# Side-chain swaps in a minibinder against a Massilia HAD hydrolase-like protein

The target is a HAD hydrolase-like protein from an unclassified Massilia, and the sequence used here may be just one domain of it. The binding site spans a pair of strands joined by an acidic turn, along with neighbouring loops and helices.

Target sequence: MEVIYFDIGDTLAKAEFADDGKLVFHPLPGAIEALETLAAHRKGIISDPGEGQAAQDKAKAALQAAFGKYFSESALIHWGSKKSTALFEQAIKESGVKGDACLFVGENARERQCAKDAGMRTAATPQQAVQEVAAAPRPQPEQKREL

Starting minibinder, 67 residues: MTIRERVEEALRELGGFAMPSRVGEAAERLAREIAAEGGLTEEEAVRAVMKEVKRAIREGKIEPKFR

Folding the sequences together gives this model.
Amino acid sequence: MEVIYFDIGDTLAKAEFADDGKLVFHPLPGAIEALETLAAHRKGIISDPGEGQAAQDKAKAALQAAFGKYFSESALIHWGSKKSTALFEQAIKESGVKGDACLFVGENARERQCAKDAGMRTAATPQQAVQEVAAAPRPQPEQKREL
Amino acid sequence: MTIRERVEEALRELGGFAMPSRVGEAAERLAREIAAEGGLTEEEAVRAVMKEVKRAIREGKIEPKFR
Repeated sequence: MEVIYFDIGDTLAKAEFADDGKLVFHPLPGAIEALETLAAHRKGIISDPGEGQAAQDKAKAALQAAFGKYFSESALIHWGSKKSTALFEQAIKESGVKGDACLFVGENARERQCAKDAGMRTAATPQQAVQEVAAAPRPQPEQKREL
Repeated sequence: MTIRERVEEALRELGGFAMPSRVGEAAERLAREIAAEGGLTEEEAVRAVMKEVKRAIREGKIEPKFR
């Protein structure tokens, strides 16, 4: 597994608001621990903050404040609809790897199906993502390469 | 109407689930209205409105769904 893409809402965090109206992501139980376990992996975001640049800017700021040290590659941060394969296909393309080397982590089963249809592997939670990465297929033994 | 009642009415129009961006837009709009009525600065109106938005979320009157 080479790139791990996370949804934010109900996967990494609950969305909350500060007293001044800024968007805040409050990490869900186990989310930070999973991100720490996956420290050596390339990590990205596939999430829908709603319509418009203002919504994306607020989500980006909230992401940086709560999770910024885990998401250092800006090219792996994708905002948009998860109701079709389009955003997942874009994420695969920008990753530079094949879809079956990408893992999408999201609580919503329908969105996971869209990721699968685009060629990704999926997990429902950050904890399951750790398990999927640990269980990644191993190369087959090369039995005919003697000589 | 109290700020709480006005916030709850504005959020009720969004339904039981709404994108955080929609909740934020409704709150900002209401805060500007309250500030324009006088008695509170814009900063004070934002804080008062957001206090009631956070209460409404805690009480389950709306759930911001980030999708």

Every structure and every verdict on binding below came from computation, with nothing measured at the bench. Each design made one swap in the baseline, meaning the best binder up to that point, and was compared with it.

## Glu28Tyr

Glu28, on the binder's second helix, formed a salt bridge with target Lys58. Carrying Glu28Tyr, the binder was predicted to bind worse than the baseline. No reliable pose emerged, so the cause was uncertain, though a rigid aromatic ring may have fitted poorly where a flexible polar chain had been. The swap was dropped.

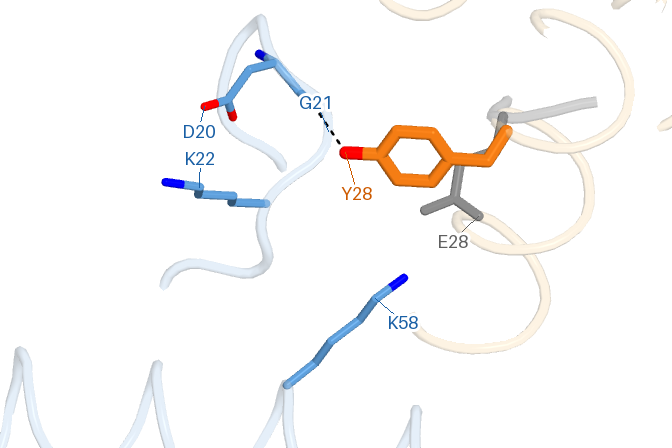
Glu28Tyr near target Asp20, Gly21, Lys22 and Lys58, with the old side chain in gray, the new one in orange and target residues in blue. In every panel, a dashed line is a polar contact in that particular model; the text follows the consensus of the predictions, so the two can differ.

## Lys54Gly

Lys54, on the binder's third helix, paired with target Asp19 in a salt bridge. With Lys54Gly introduced, the prediction was looser binding, and the complex could not be modelled with confidence. Glycine leaves no side chain to cover the target and tends to destabilise helices, either of which could have mattered. Lys54 stayed.

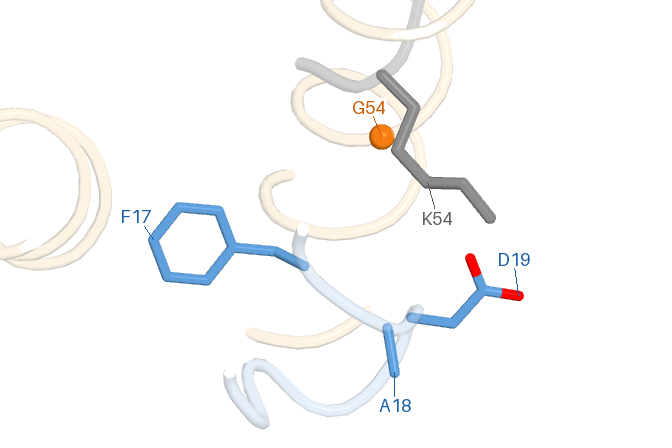
Lys54Gly beside target Phe17, Ala18 and Asp19.

## Met19Glu

Met19, on the binder's first strand, rested against target Asp48, Pro49 and Gly50. Met19Glu came out as probably indistinguishable from the baseline in predicted binding. The glutamate sat near the like charge of Asp48, while binder Pro64 picked up contact with target Phe17. Either these changes offset each other or the methionine had contributed little. The baseline stood.

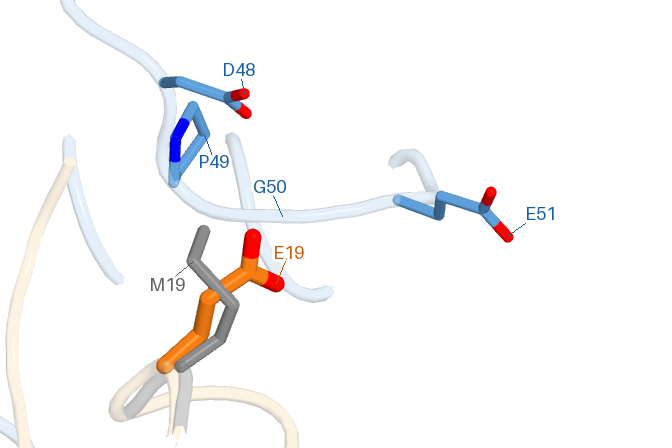
Met19Glu next to target Asp48, Pro49, Gly50 and Glu51.

## Arg67Leu

The binder's last residue, Arg67, made a backbone-to-backbone hydrogen bond with target Asp48. Against this target, Arg67Leu was a predicted wash. Leucine only grazed target Asp7, Gly9, Ser47, Asp48 and Pro49. Binder Lys65 also lost its salt bridge to target Asp10, and binder Phe66 lost contact with target Pro49 and Ala59. The tail apparently could shift at little cost, but the swap was not kept.

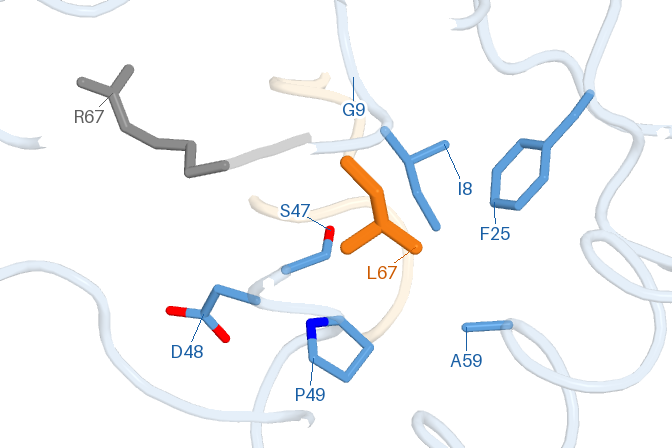
Arg67Leu near target Gly9, Ser47, Asp48 and Pro49, with the old binder laid onto the new pose.

## Met50Val

From the binder's third helix, Met50 lay across target Phe17, Asp19 and Gly21. With valine there, the binder was expected to bind less well than the baseline, and it had no trustworthy pose. Valine is hydrophobic but short, so it probably could not reach along the target's turn as methionine had. Met50 was retained.

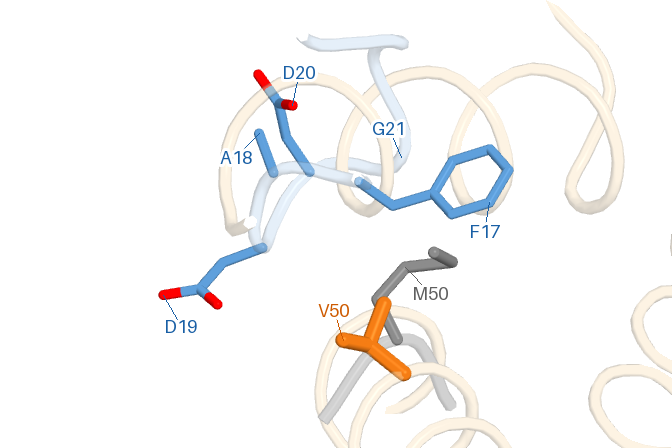
Met50Val by target Phe17, Asp19 and Gly21, with the variant laid onto the earlier design's pose.

## Gly24Tyr

Gly24, in the binder's second helix, only brushed target Phe17. Introducing Gly24Tyr gave weaker predicted binding and no dependable placement on the target. A glycine at an interface often lets a helix approach closely, and the tyrosine ring likely needed more room than was available. The swap was discarded.

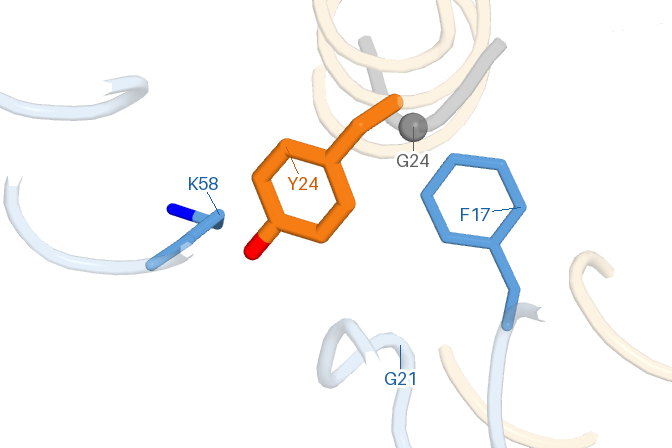
Gly24Tyr with target Phe17, Gly21 and Lys58.

## Phe66Ser

Phe66, in the binder's tail, nestled among target Ile8, Leu23, Phe25, Pro49 and Ala59. The computed verdict on Phe66Ser was probably looser than the baseline, with no convincing complex. A small hydroxyl side chain would have left that hydrophobic pocket largely empty, which suggested that the ring served as an anchor. Phe66 stayed.

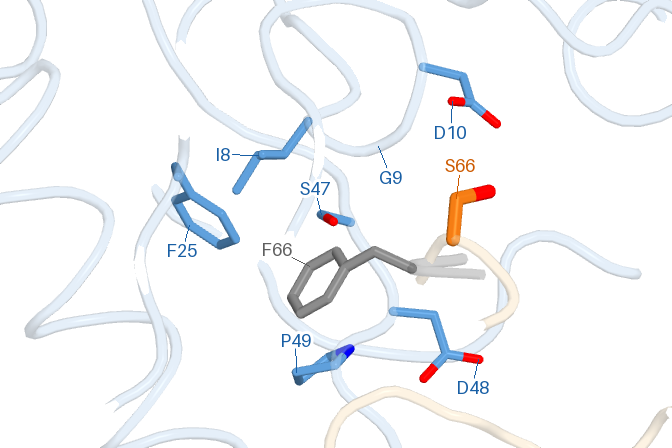
Phe66Ser near target Ile8, Phe25 and Pro49, with the variant laid onto the earlier design's pose.

## Arg47Glu

Arg47, on the binder's third helix, made only glancing contact with target Asp19. Arg47Glu was predicted to be a probable impairment, and its pose was unresolved. Charges act beyond direct contact, so a glutamate may have been repelled by the acidic turn containing Asp19 and Asp20. The baseline was unchanged.

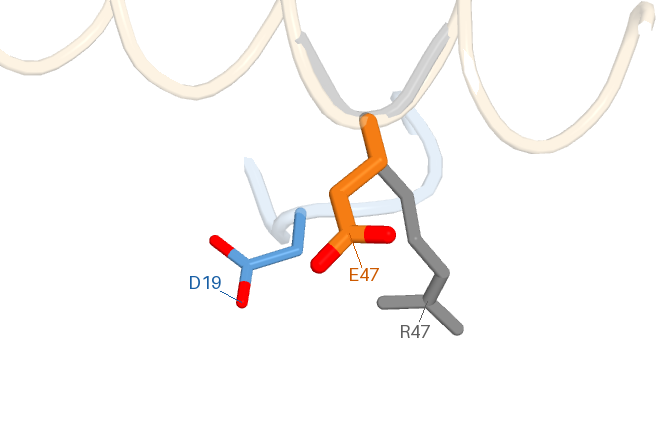
Arg47Glu and target Asp19, with the variant laid onto the earlier design's pose.

## Lys54Ile

This design returned to binder Lys54, the salt-bridge partner of target Asp19. Carrying Lys54Ile, the binder was modelled to bind about as well as the baseline. Isoleucine leaned on target Phe17 and Asp19, and binder Pro20 gained contact with target Leu23. Nonpolar packing seemed able to stand in for the charge pair, something glycine could not offer. With no gain, lysine remained.

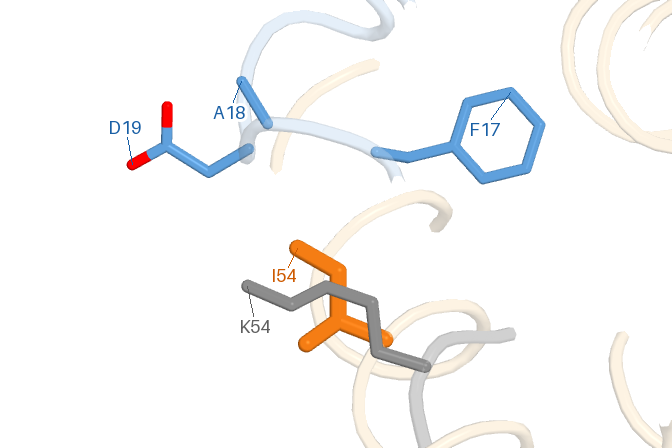
Lys54Ile against target Phe17, Ala18 and Asp19.

## Val23Ala

Val23, on the binder's second helix, sat against the ring of target Phe17. When Val23Ala went in, predicted binding loosened and no well-defined pose was found. Trimming the side chain to a methyl group probably opened a gap beside the ring. The swap was set aside.

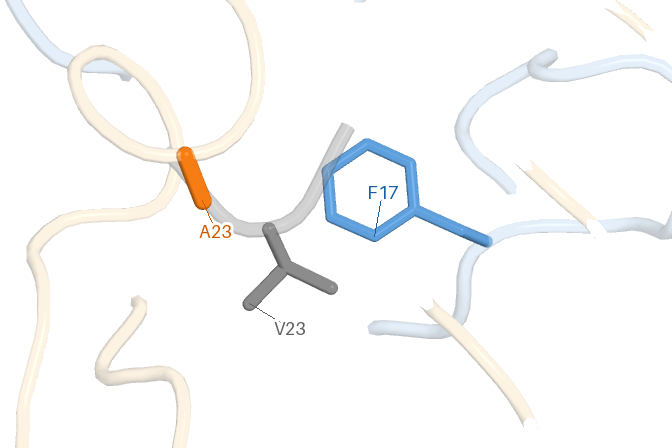
Val23Ala facing target Phe17.

## Val23Ile

The same binder valine, in contact with target Phe17, was next changed to isoleucine. Val23Ile was predicted to bind far more tightly than the baseline.

Isoleucine still touched Phe17 and gained no new partner, so the contacts alone did not explain the size of the effect. Its extra carbon plausibly filled the space against the ring more snugly, which would also fit the loss with alanine. This design became the baseline.

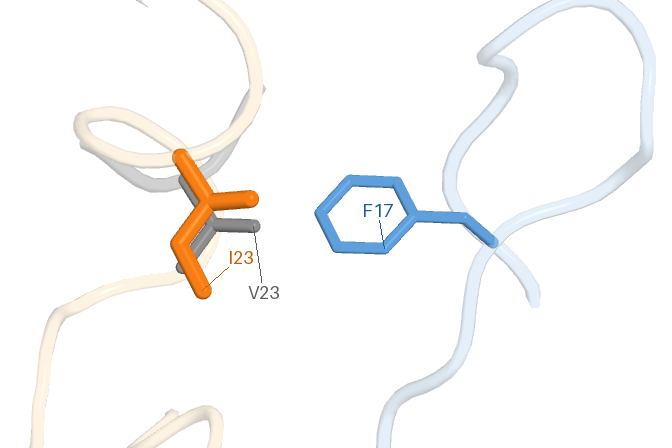
Val23Ile facing target Phe17.

## Phe17Thr

The binder had a Phe17 of its own, on its first strand, with no steady target contact. Phe17Thr registered as a probable improvement in predicted binding. Threonine made no lasting contact either, leaving the gain unexplained at the interface. Threonine does suit strands, so it may have helped the binder's own fold. The swap joined Val23Ile in the baseline.

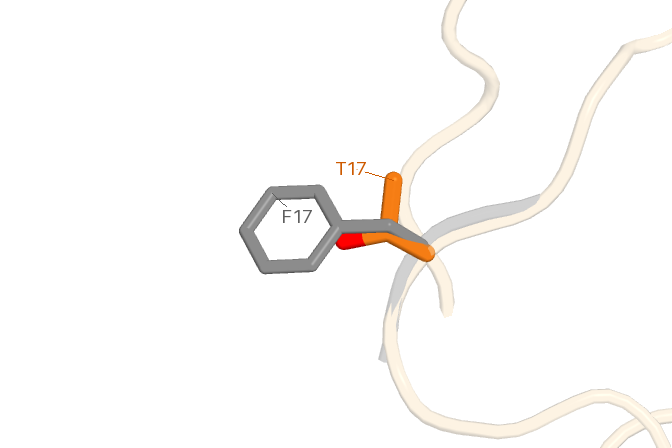
Phe17Thr on the binder, with no target residue close enough to be drawn.

## Lys54Phe

In the updated baseline, binder Lys54 still formed its salt bridge with target Asp19. With Lys54Phe, the binder was predicted to bind far worse, and no credible pose remained. Since isoleucine had been tolerated earlier, losing the charge was unlikely to be the whole reason. A broad, rigid ring may have crowded the target strand around Phe17. The swap was rejected.

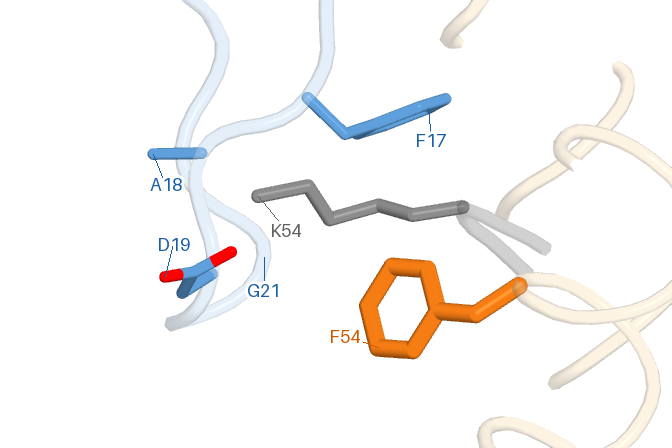
Lys54Phe beside target Phe17, Ala18, Asp19 and Gly21.

## Met50Ser

Binder Met50 still spanned target Phe17, Asp19 and Gly21. Putting in Met50Ser led to much looser predicted binding, without a settled pose. Serine and valine differ in polarity but are both short, so the two results pointed to a need for methionine's reach. The baseline kept Met50.

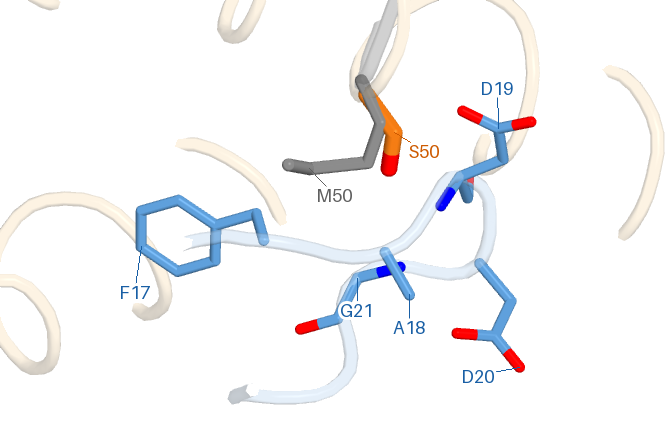
Met50Ser by target Phe17, Asp19 and Gly21, with the variant laid onto the earlier design's pose.

## Pro20Met

Pro20, early in the binder's second helix, touched target Phe17 and Leu23. Pro20Met was computed to be probably tighter than the baseline.

Methionine kept those contacts and extended to target Ala15 and Glu16. Binder Val53 now met target Phe17, and binder Lys54 hydrogen-bonded to that residue's backbone. In exchange, binder Met19 lost target Pro49 and Gly50, and binder Phe66 lost target Gly9. Fuller coverage of the strand around Phe17 apparently outweighed the lost loop contacts. The swap was carried forward.

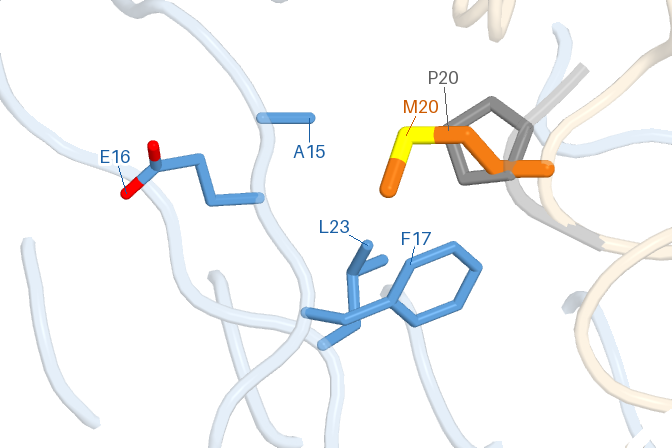
Pro20Met along target Ala15, Glu16, Phe17 and Leu23.

## Glu28Arg

Binder Glu28 still held its salt bridge to target Lys58. For predicted binding, Glu28Arg was a probable wash, even though it put a positive charge near that lysine. The salt bridge therefore looked dispensable, at least in this baseline. A flexible arginine may have found room where the earlier tyrosine could not. Glutamate was kept.

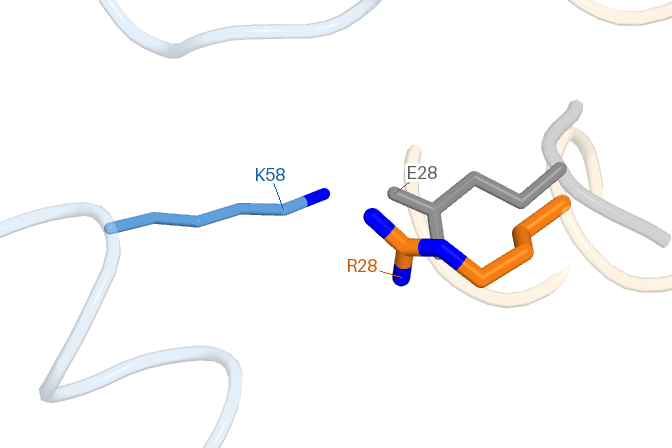
Glu28Arg near target Lys58.

## Arg67Lys

By this stage, binder Arg67 used its backbone to hydrogen-bond with target Lys82 and the backbone of Asp48, and it formed a salt bridge with target Glu111. Carrying Arg67Lys, the binder was expected to bind much like the baseline. Lysine lost the salt bridge, kept both hydrogen bonds and added another from its backbone to target Ser47. As with leucine, the identity of this side chain seemed to matter little. Arg67 stayed.

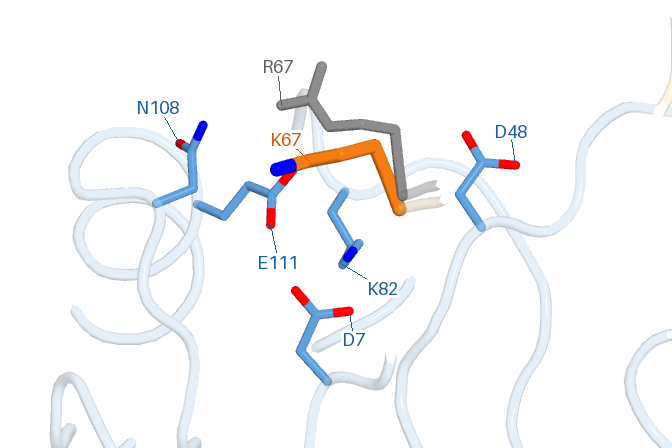
Arg67Lys among target Asp7, Asp48, Lys82, Asn108 and Glu111.

## The resulting binder

The best design overall was Phe17Thr/Pro20Met/Val23Ile. It was predicted to bind far better than the starting binder, with a confidently modelled interface.

Final sequence: MTIRERVEEALRELGGTAMMSRIGEAAERLAREIAAEGGLTEEEAVRAVMKEVKRAIREGKIEPKFR

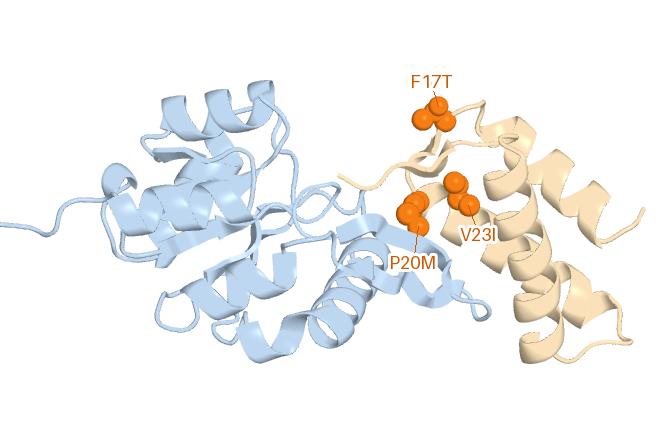
The whole final complex, with the target in pale blue, the binder in pale orange and the side chains that differ from the start as orange spheres.

## What this target wants from a binder

The predictions favored close nonpolar packing around target Phe17, supplied by binder Met20, Ile23, Met50, Val53, Ile57 and Lys54. Isoleucine was the best fit tried at position 23, and long, flexible methionines suited positions 20 and 50. Position 54 accepted lysine or isoleucine. A second anchor appeared to be the ring of binder Phe66, in the pocket lined by target Ile8, Ala15, Leu23, Phe25, Pro49 and Ala59. Away from the interface, threonine was preferred to phenylalanine at binder position 17.

Individual salt bridges seemed less important, since those from binder positions 28, 54 and 67 could each be given up with little predicted change. The models argued against shrinking the side chains at binder positions 23, 50, 54 or 66, against the aromatic rings tried at 24, 28 and 54, and against a negative charge at 47, near the target's acidic turn.